# Side-chain replacements in a nanobody against TonB

The target is the protein TonB from Gammaproteobacteria.

Target sequence: MNRCMLILAVLTVSACSTSSLSKTEQPKPLHQDRPAYPYYALKNRIEGMVKFNFDVDAEGRVSQMRIIESTPDHLFDNAVITAVSKWRFEKGKPANNLPMTVKLKMQK

Starting nanobody, numbered sequentially along its chain: QVQLQESGGGLVQAGGSLRLSCTTSGFTLSDYFASWFRQAPGEEREFVGRISSTSNYIRYADSVKGRFTISRDNAKNTFYLQMNSLKTEDTAVYYCAAEDVFGPRKYWGQGTQVTVSS

The predicted pose of the binder on its target:
Amino acid sequence: MNRCMLILAVLTVSACSTSSLSKTEQPKPLHQDRPAYPYYALKNRIEGMVKFNFDVDAEGRVSQMRIIESTPDHLFDNAVITAVSKWRFEKGKPANNLPMTVKLKMQK
Amino acid sequence: QVQLQESGGGLVQAGGSLRLSCTTSGFTLSDYFASWFRQAPGEEREFVGRISSTSNYIRYADSVKGRFTISRDNAKNTFYLQMNSLKTEDTAVYYCAAEDVFGPRKYWGQGTQVTVSS
């Protein structure tokens, strides 16, 4: 009776192994500040988003960015690129094609 | 005094290559995005490409993608446009520009002529 429950507990250990593998493959962010609002967008109360992929090198720096989608077109690109260039990640875990979406929303 | 000066323009046969340089002074280039534009006679000024302050982001117009390469050397206050596989459609006056990210400021060079003959 209790032996069946112990066998089921062993099966749950297999599920934990799968989730820990996924966590160790990506570098953790250490410093990830939001972009500053561009003056034109702030003045005209324009909100938007920039969707991009980026690479992290072994020093934890953003080595390349690739913008996938930007709404409004190009309006926030330079501000997002400037902020992302200052992001820092844990060293020794280089990674490519990490996805990100940055939303530009006004606070209440 | 802010100054941007293009060089390297000239006459080249189709399929050839040219390298443009933009030498800057009077501001800290490493704080700016660097871009190239061009204008053919009777046309509006057209975006060619842009490189971020740290070179980790580069965007090109579709018409030049794969043929043109932007680079920068912040220590020399200079940025470049390598133009390969040139076509007669690339004939234009080429302008370099430095763009402030958050303010309205954009500094322009005077332009250099590129002529691509068949």

Every structure and binding outcome here is predicted by modelling, not measured.

## F33Q+R50L

Following F33Q+R50L, predicted affinity decreases relative to the starting design, which remains the incumbent. The binder's Phe33, in CDR1, originally rests against the target's helical Asn78 and Ile81, while Arg50, in CDR2, only grazes Asn78. The candidate has no reliable pose. Lost aromatic packing is a plausible cause, but the two replacements cannot be separated.

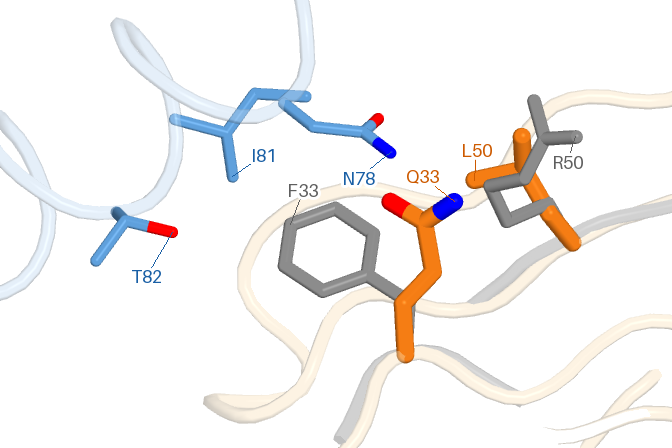
F33Q+R50L is overlaid on the earlier pose, with old side chains gray, new ones orange, and target Asn78, Ile81 and Thr82 blue. The close-ups each come from a single predicted structure, whose polar contacts are dashed; the discussion ignores those that don't recur across predictions.

## Y57G

The sequence containing Y57G is predicted to bind more loosely than the incumbent. Tyr57, in CDR2, covers a hydrophobic patch formed by the target's Met65, Ile67 and Ile81. Glycine has no side chain to bury there, which may explain why the model cannot place this candidate with confidence.

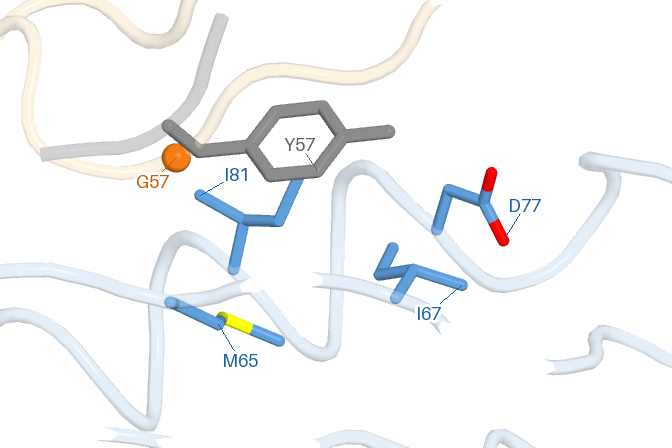
Y57G is shown beside target Met65, Ile67 and Ile81.

## Y57N

With Y57N, affinity is expected to decrease, so Tyr57 stays. Again, no dependable pose emerges. Asparagine is short and polar, and probably a poor substitute for a broad ring against the target's methionine and isoleucines.

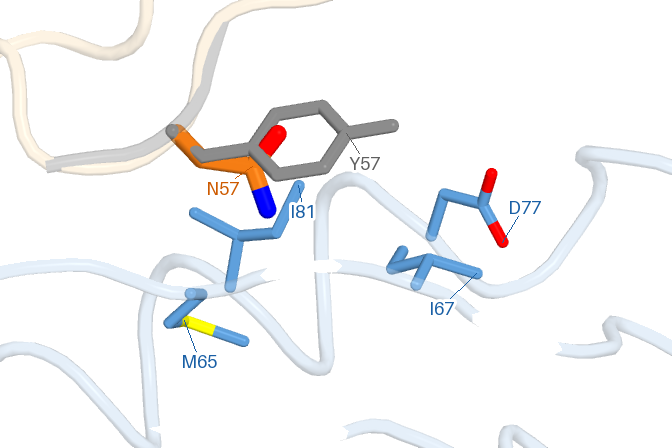
Y57N is overlaid on the earlier pose near target Met65, Ile67 and Ile81.

## V101N

With V101N in place, the binder is predicted to outperform the incumbent, and the replacement is kept. Val101, in CDR3, lies against the target's Asn78 and Ala79, whereas Asn101 meets Thr82, further along the same helix. A polar amide may suit this partly polar surface better, although it makes no modelled hydrogen bond here.

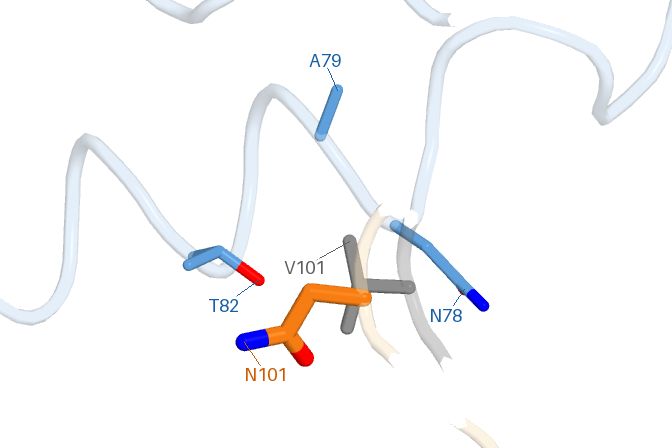
V101N appears with target Asn78, Ala79 and Thr82.

## N56Y+Y57T

When N56Y+Y57T is introduced, predicted binding is essentially unchanged, and the incumbent stays. The binder's Asn56, in CDR2, hydrogen-bonds to the target's Ser85 and to the backbones of Val62 and Met65. Tyr56 keeps only the Val62 bond but leans on Met65, Ile81 and Ser85, while Thr57 still reaches Ile67 and Ile81.

The pose shifts, adding a salt bridge from binder Arg50 to target Asp73 and costing binder Phe102 some packing. The new ring may compensate for the one removed next door.

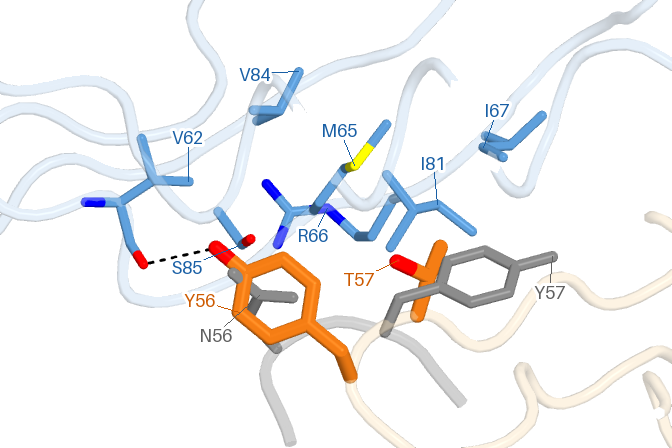
N56Y+Y57T is shown among target residues including Val62, Met65, Ile67, Ile81 and Ser85.

## R50L+Y57M+R59H

Following R50L+Y57M+R59H, computed affinity falls far below the incumbent's. CDR2 loses its Tyr57 ring and two arginines, including Arg59, which sits against the target's His74. Without a trustworthy pose, the loss cannot be apportioned among the three.

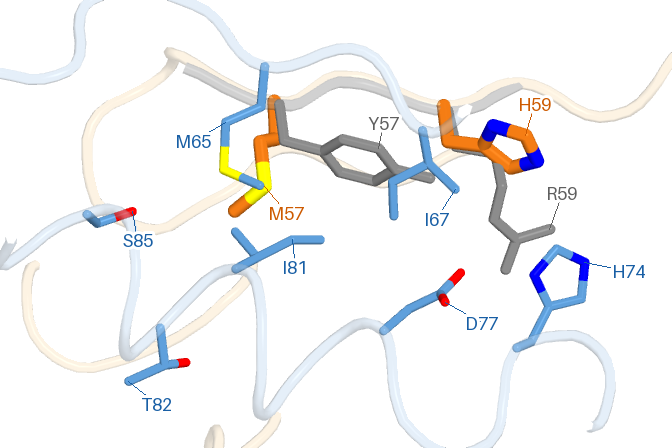
Y57M and R59H are overlaid on the earlier pose near target Met65, Ile67, His74 and Ile81.

## F102G

The sequence containing F102G is predicted to bind about as tightly as the incumbent and is not adopted. Phe102, in CDR3, touches the target's Ala36, Ala79 and Thr82. Glycine instead forms a backbone-to-backbone hydrogen bond with target Tyr39, and the binder's Glu99 and Asn101 gain bonds to Asn78 and Ala79, respectively. Hydrogen bonding seems to offset the lost packing.

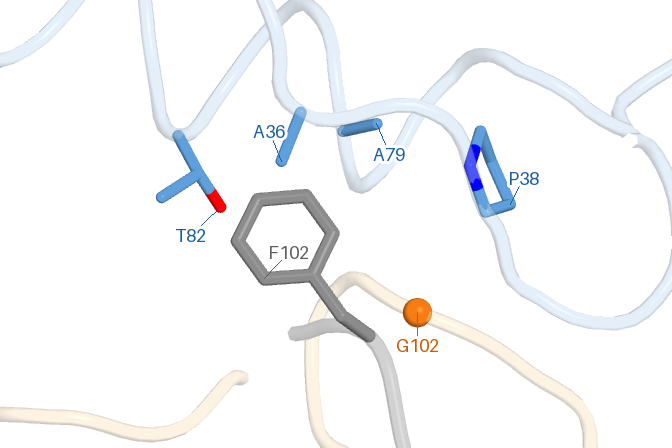
F102G appears with target Ala36, Pro38, Ala79 and Thr82.

## D100T+N101S+F102Q

With D100T+N101S+F102Q, affinity is expected to increase, and this candidate becomes the incumbent. In CDR3, Thr100 only brushes the target's Asn78, as aspartate does, and Ser101 contacts Asn78 as well as Thr82. Gln102 lies against target Ala36 and Pro38 and hydrogen-bonds to the backbones of Tyr37 and Tyr39. Those bonds are an attractive explanation, but the credit belongs to the trio.

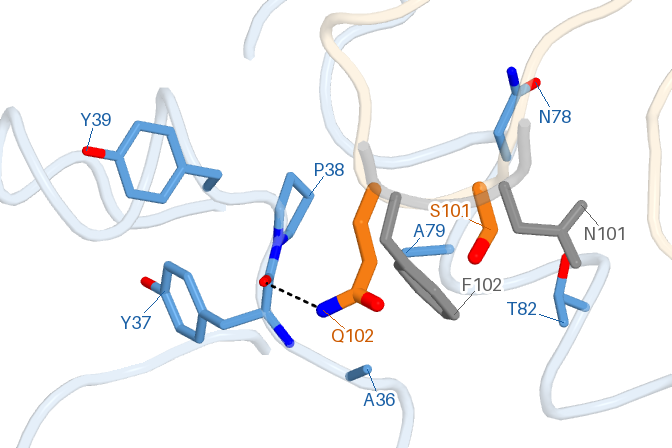
N101S and F102Q are shown with target Ala36 through Tyr39, Asn78 and Thr82.

## Q102W

With Q102W in place, the binder underperforms the incumbent in the prediction. Trp102 holds no lasting contact with the target, so glutamine's packing and backbone bonds disappear. A new hydrogen bond from binder Arg59 to target His74 does not make up the difference. The indole may be too bulky for a site that accommodates phenylalanine.

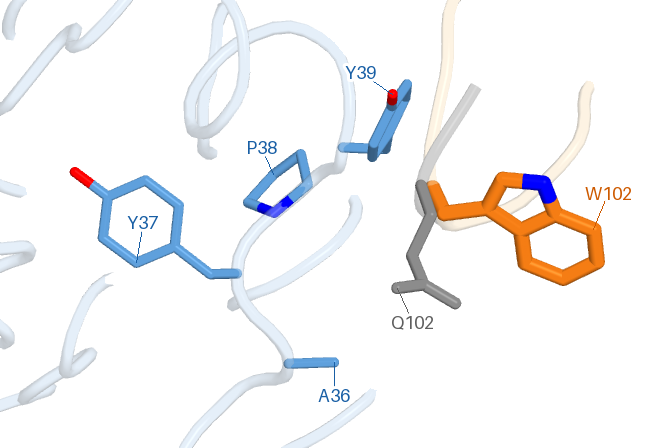
Q102W appears beside target Ala36, Tyr37, Pro38 and Tyr39.

## F33P+Y57H

When F33P+Y57H is introduced into the incumbent, predicted binding is greatly weakened. Both original rings press on the target's Ile81, and the candidate has no convincing pose. Proline may distort CDR1, and histidine is smaller and more polar than tyrosine, so either could contribute.

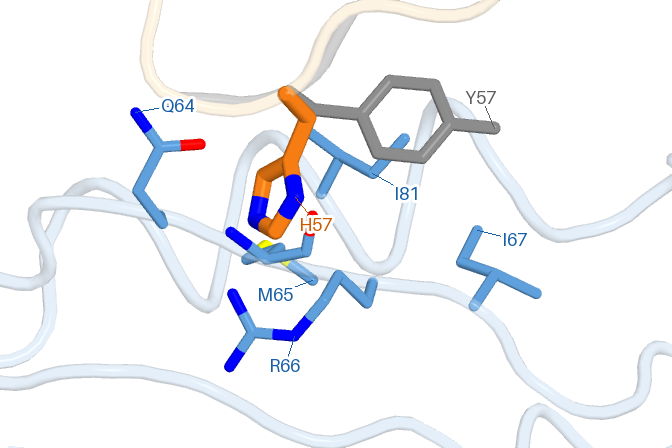
Y57H is overlaid on the earlier pose near target Met65, Ile67 and Ile81.

## R59L+G103A

Following R59L+G103A, modelled affinity decreases relative to the incumbent. Leu59 loses arginine's contact with the target's His74, and Ala103, in CDR3, loses glycine's faint touch on Tyr39. The binder's Gln102 also slips off target Pro38. Leucine may lack the reach of arginine, though neither replacement is tested alone.

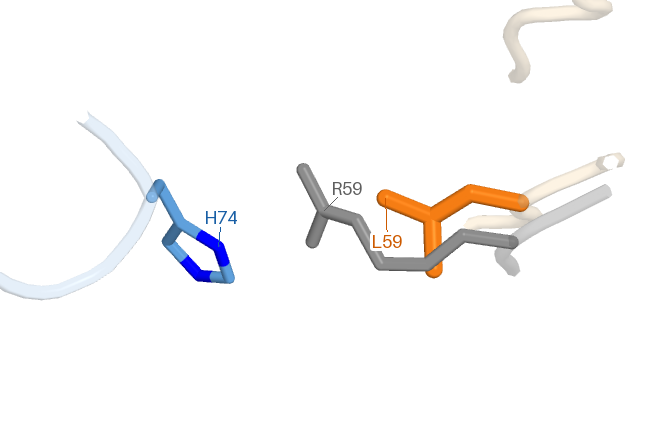
R59L is shown beside target His74.

## S52M+S101L+Q102H

The sequence containing S52M+S101L+Q102H is predicted to bind far more loosely than the incumbent. Ser52, in CDR2, skims the target's Ile81, and binder Ser101 sits against the same helix. Larger hydrophobic residues could crowd these spots, and histidine may not reproduce the bonds of Gln102. No reliable pose is available to check either idea.

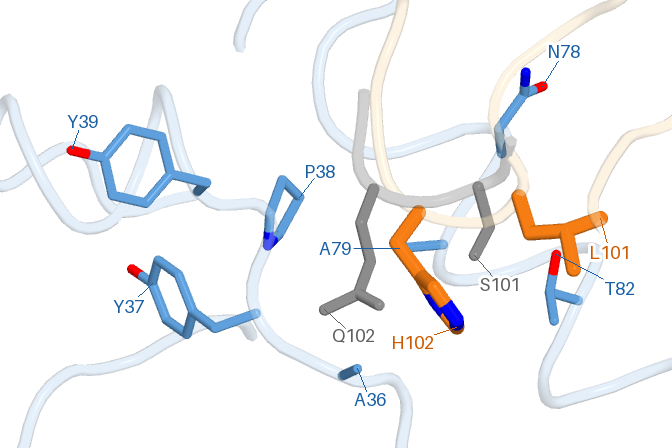
S101L and Q102H appear with target Ala36 through Tyr39, Asn78 and Thr82.

## R50F

With R50F, affinity is expected to drop sharply, so Arg50 stays. Arginine hardly reaches the target's Asn78, whereas Phe50 settles against Asn78 and Ile81. Binder Phe33 also gains contact with target Thr82, while Gln102 loses Pro38. These contacts do not explain so large a loss, a reminder that added packing need not improve a design.

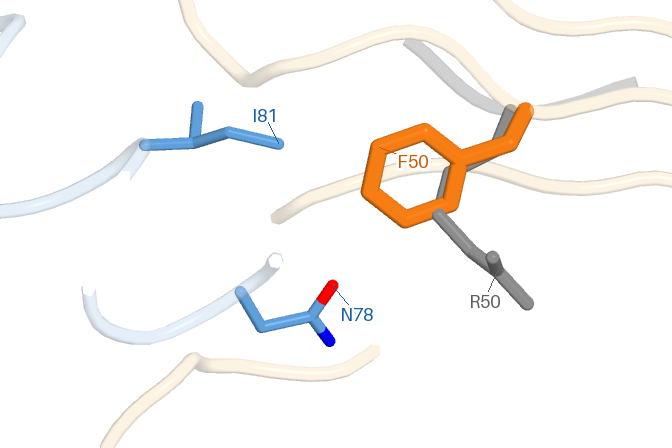
R50F is shown with target Asn78 and Ile81.

## S101N+G103P

With S101N+G103P in place, the binder is predicted to outperform the incumbent, and both replacements carry forward. Asn101 hydrogen-bonds to the target's Thr82, which serine only rests against, while Pro103 has no stable target contact. Binder Arg59 gains a bond to target His74 and Asn56 reaches Gln64, although Gln102 lets go of Tyr37 and Pro38. The new bonds and a stiffer CDR3 may together outweigh those losses.

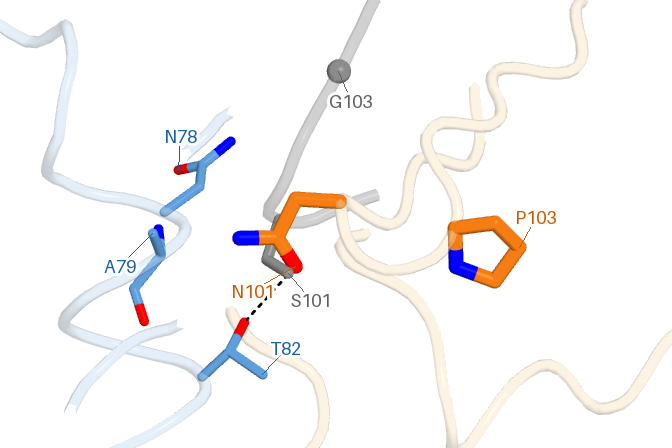
S101N+G103P appears with target Asn78, Ala79 and Thr82.

## R105P

When R105P is introduced, predicted binding is greatly improved, and the candidate becomes the incumbent. Neither arginine nor proline at this CDR3 position holds a contact with the target. Elsewhere, binder Arg50 now packs against and hydrogen-bonds to target His74, and the Thr100 backbone bonds to target Asn78. Binder Asn56 and Arg59 lose their packing against Gln64 and His74, respectively. The benefit is probably indirect, with proline restricting the loop to a favorable shape.

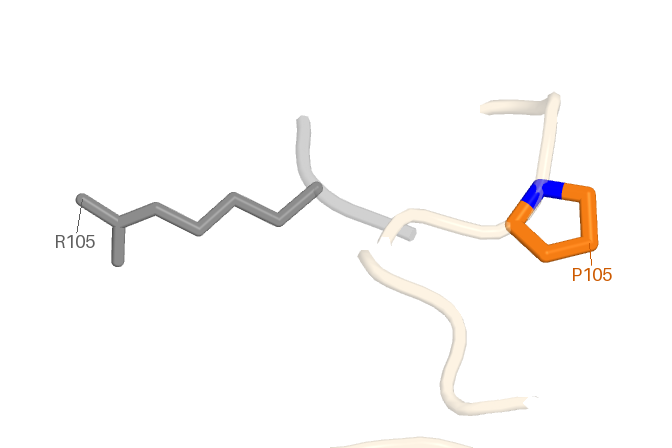
R105P is shown with the old binder overlaid on the new pose.

## F33Y

Following F33Y, predicted affinity falls far below the incumbent's, and the candidate has no credible pose. Tyrosine adds only a hydroxyl to the ring that meets the target's Asn78 and Ile81. That group may lack room or a hydrogen-bonding partner there.

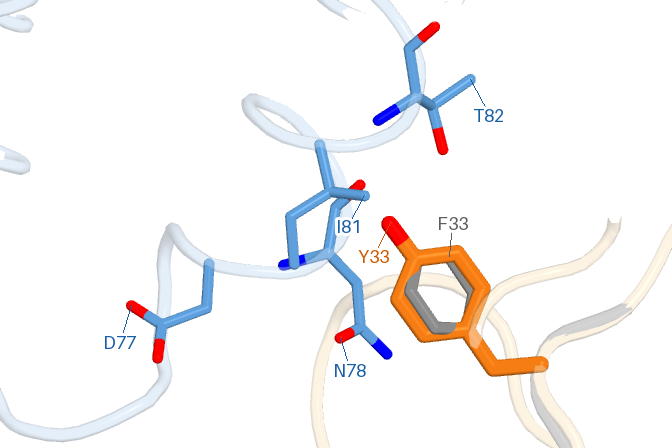
F33Y is overlaid on the earlier pose near target Asp77, Asn78, Ile81 and Thr82.

## The design with D100T+V101N+F102Q+G103P+R105P

The best design overall carries these five CDR3 replacements. It is predicted to bind far better than the starting nanobody, with a confidently modelled interface.

Final sequence: QVQLQESGGGLVQAGGSLRLSCTTSGFTLSDYFASWFRQAPGEEREFVGRISSTSNYIRYADSVKGRFTISRDNAKNTFYLQMNSLKTEDTAVYYCAAETNQPPPKYWGQGTQVTVSS

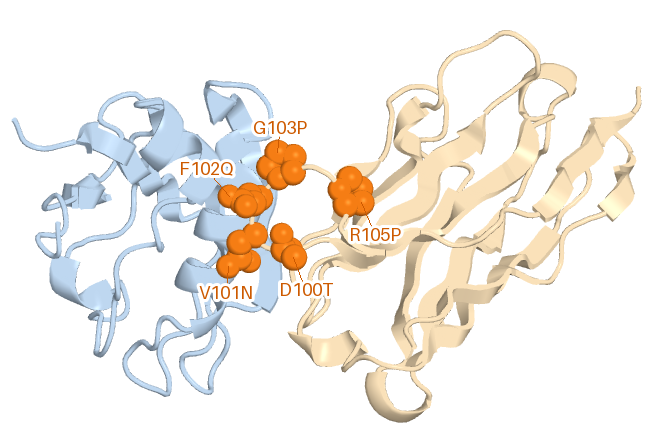
The whole final complex shows the target in pale blue and the binder in pale orange, with side chains that differ from the start as orange spheres.

## What the predictions favor against TonB

The predictions favor aromatic cover for the target's hydrophobic patch: binder Phe33 against Ile81 and nearby Asn78, and Tyr57 across Met65, Ile67 and Ile81. Beside them, binder Asn56 supplies hydrogen bonds to target Val62, Met65 and Ser85. Tyr56 paired with Thr57 is a comparable alternative.

Long, positively charged side chains are favored at binder positions 50 and 59. In the final model, Arg50 bonds to target His74 and Arg59 forms a salt bridge with Asp73.

In CDR3, the favored combination is polar residues followed by prolines. Glu99 and the Thr100 backbone bond to target Asn78, Asn101 to Ala79 and Thr82, and Gln102 to the backbones of Tyr39 and Tyr40. Binder Pro103 rests on target His74 and Leu75, while Pro105 appears to help from outside the interface.

The predictions argue against even a conservative tyrosine at binder position 33, glycine or asparagine at 57, phenylalanine at 50 and tryptophan at 102.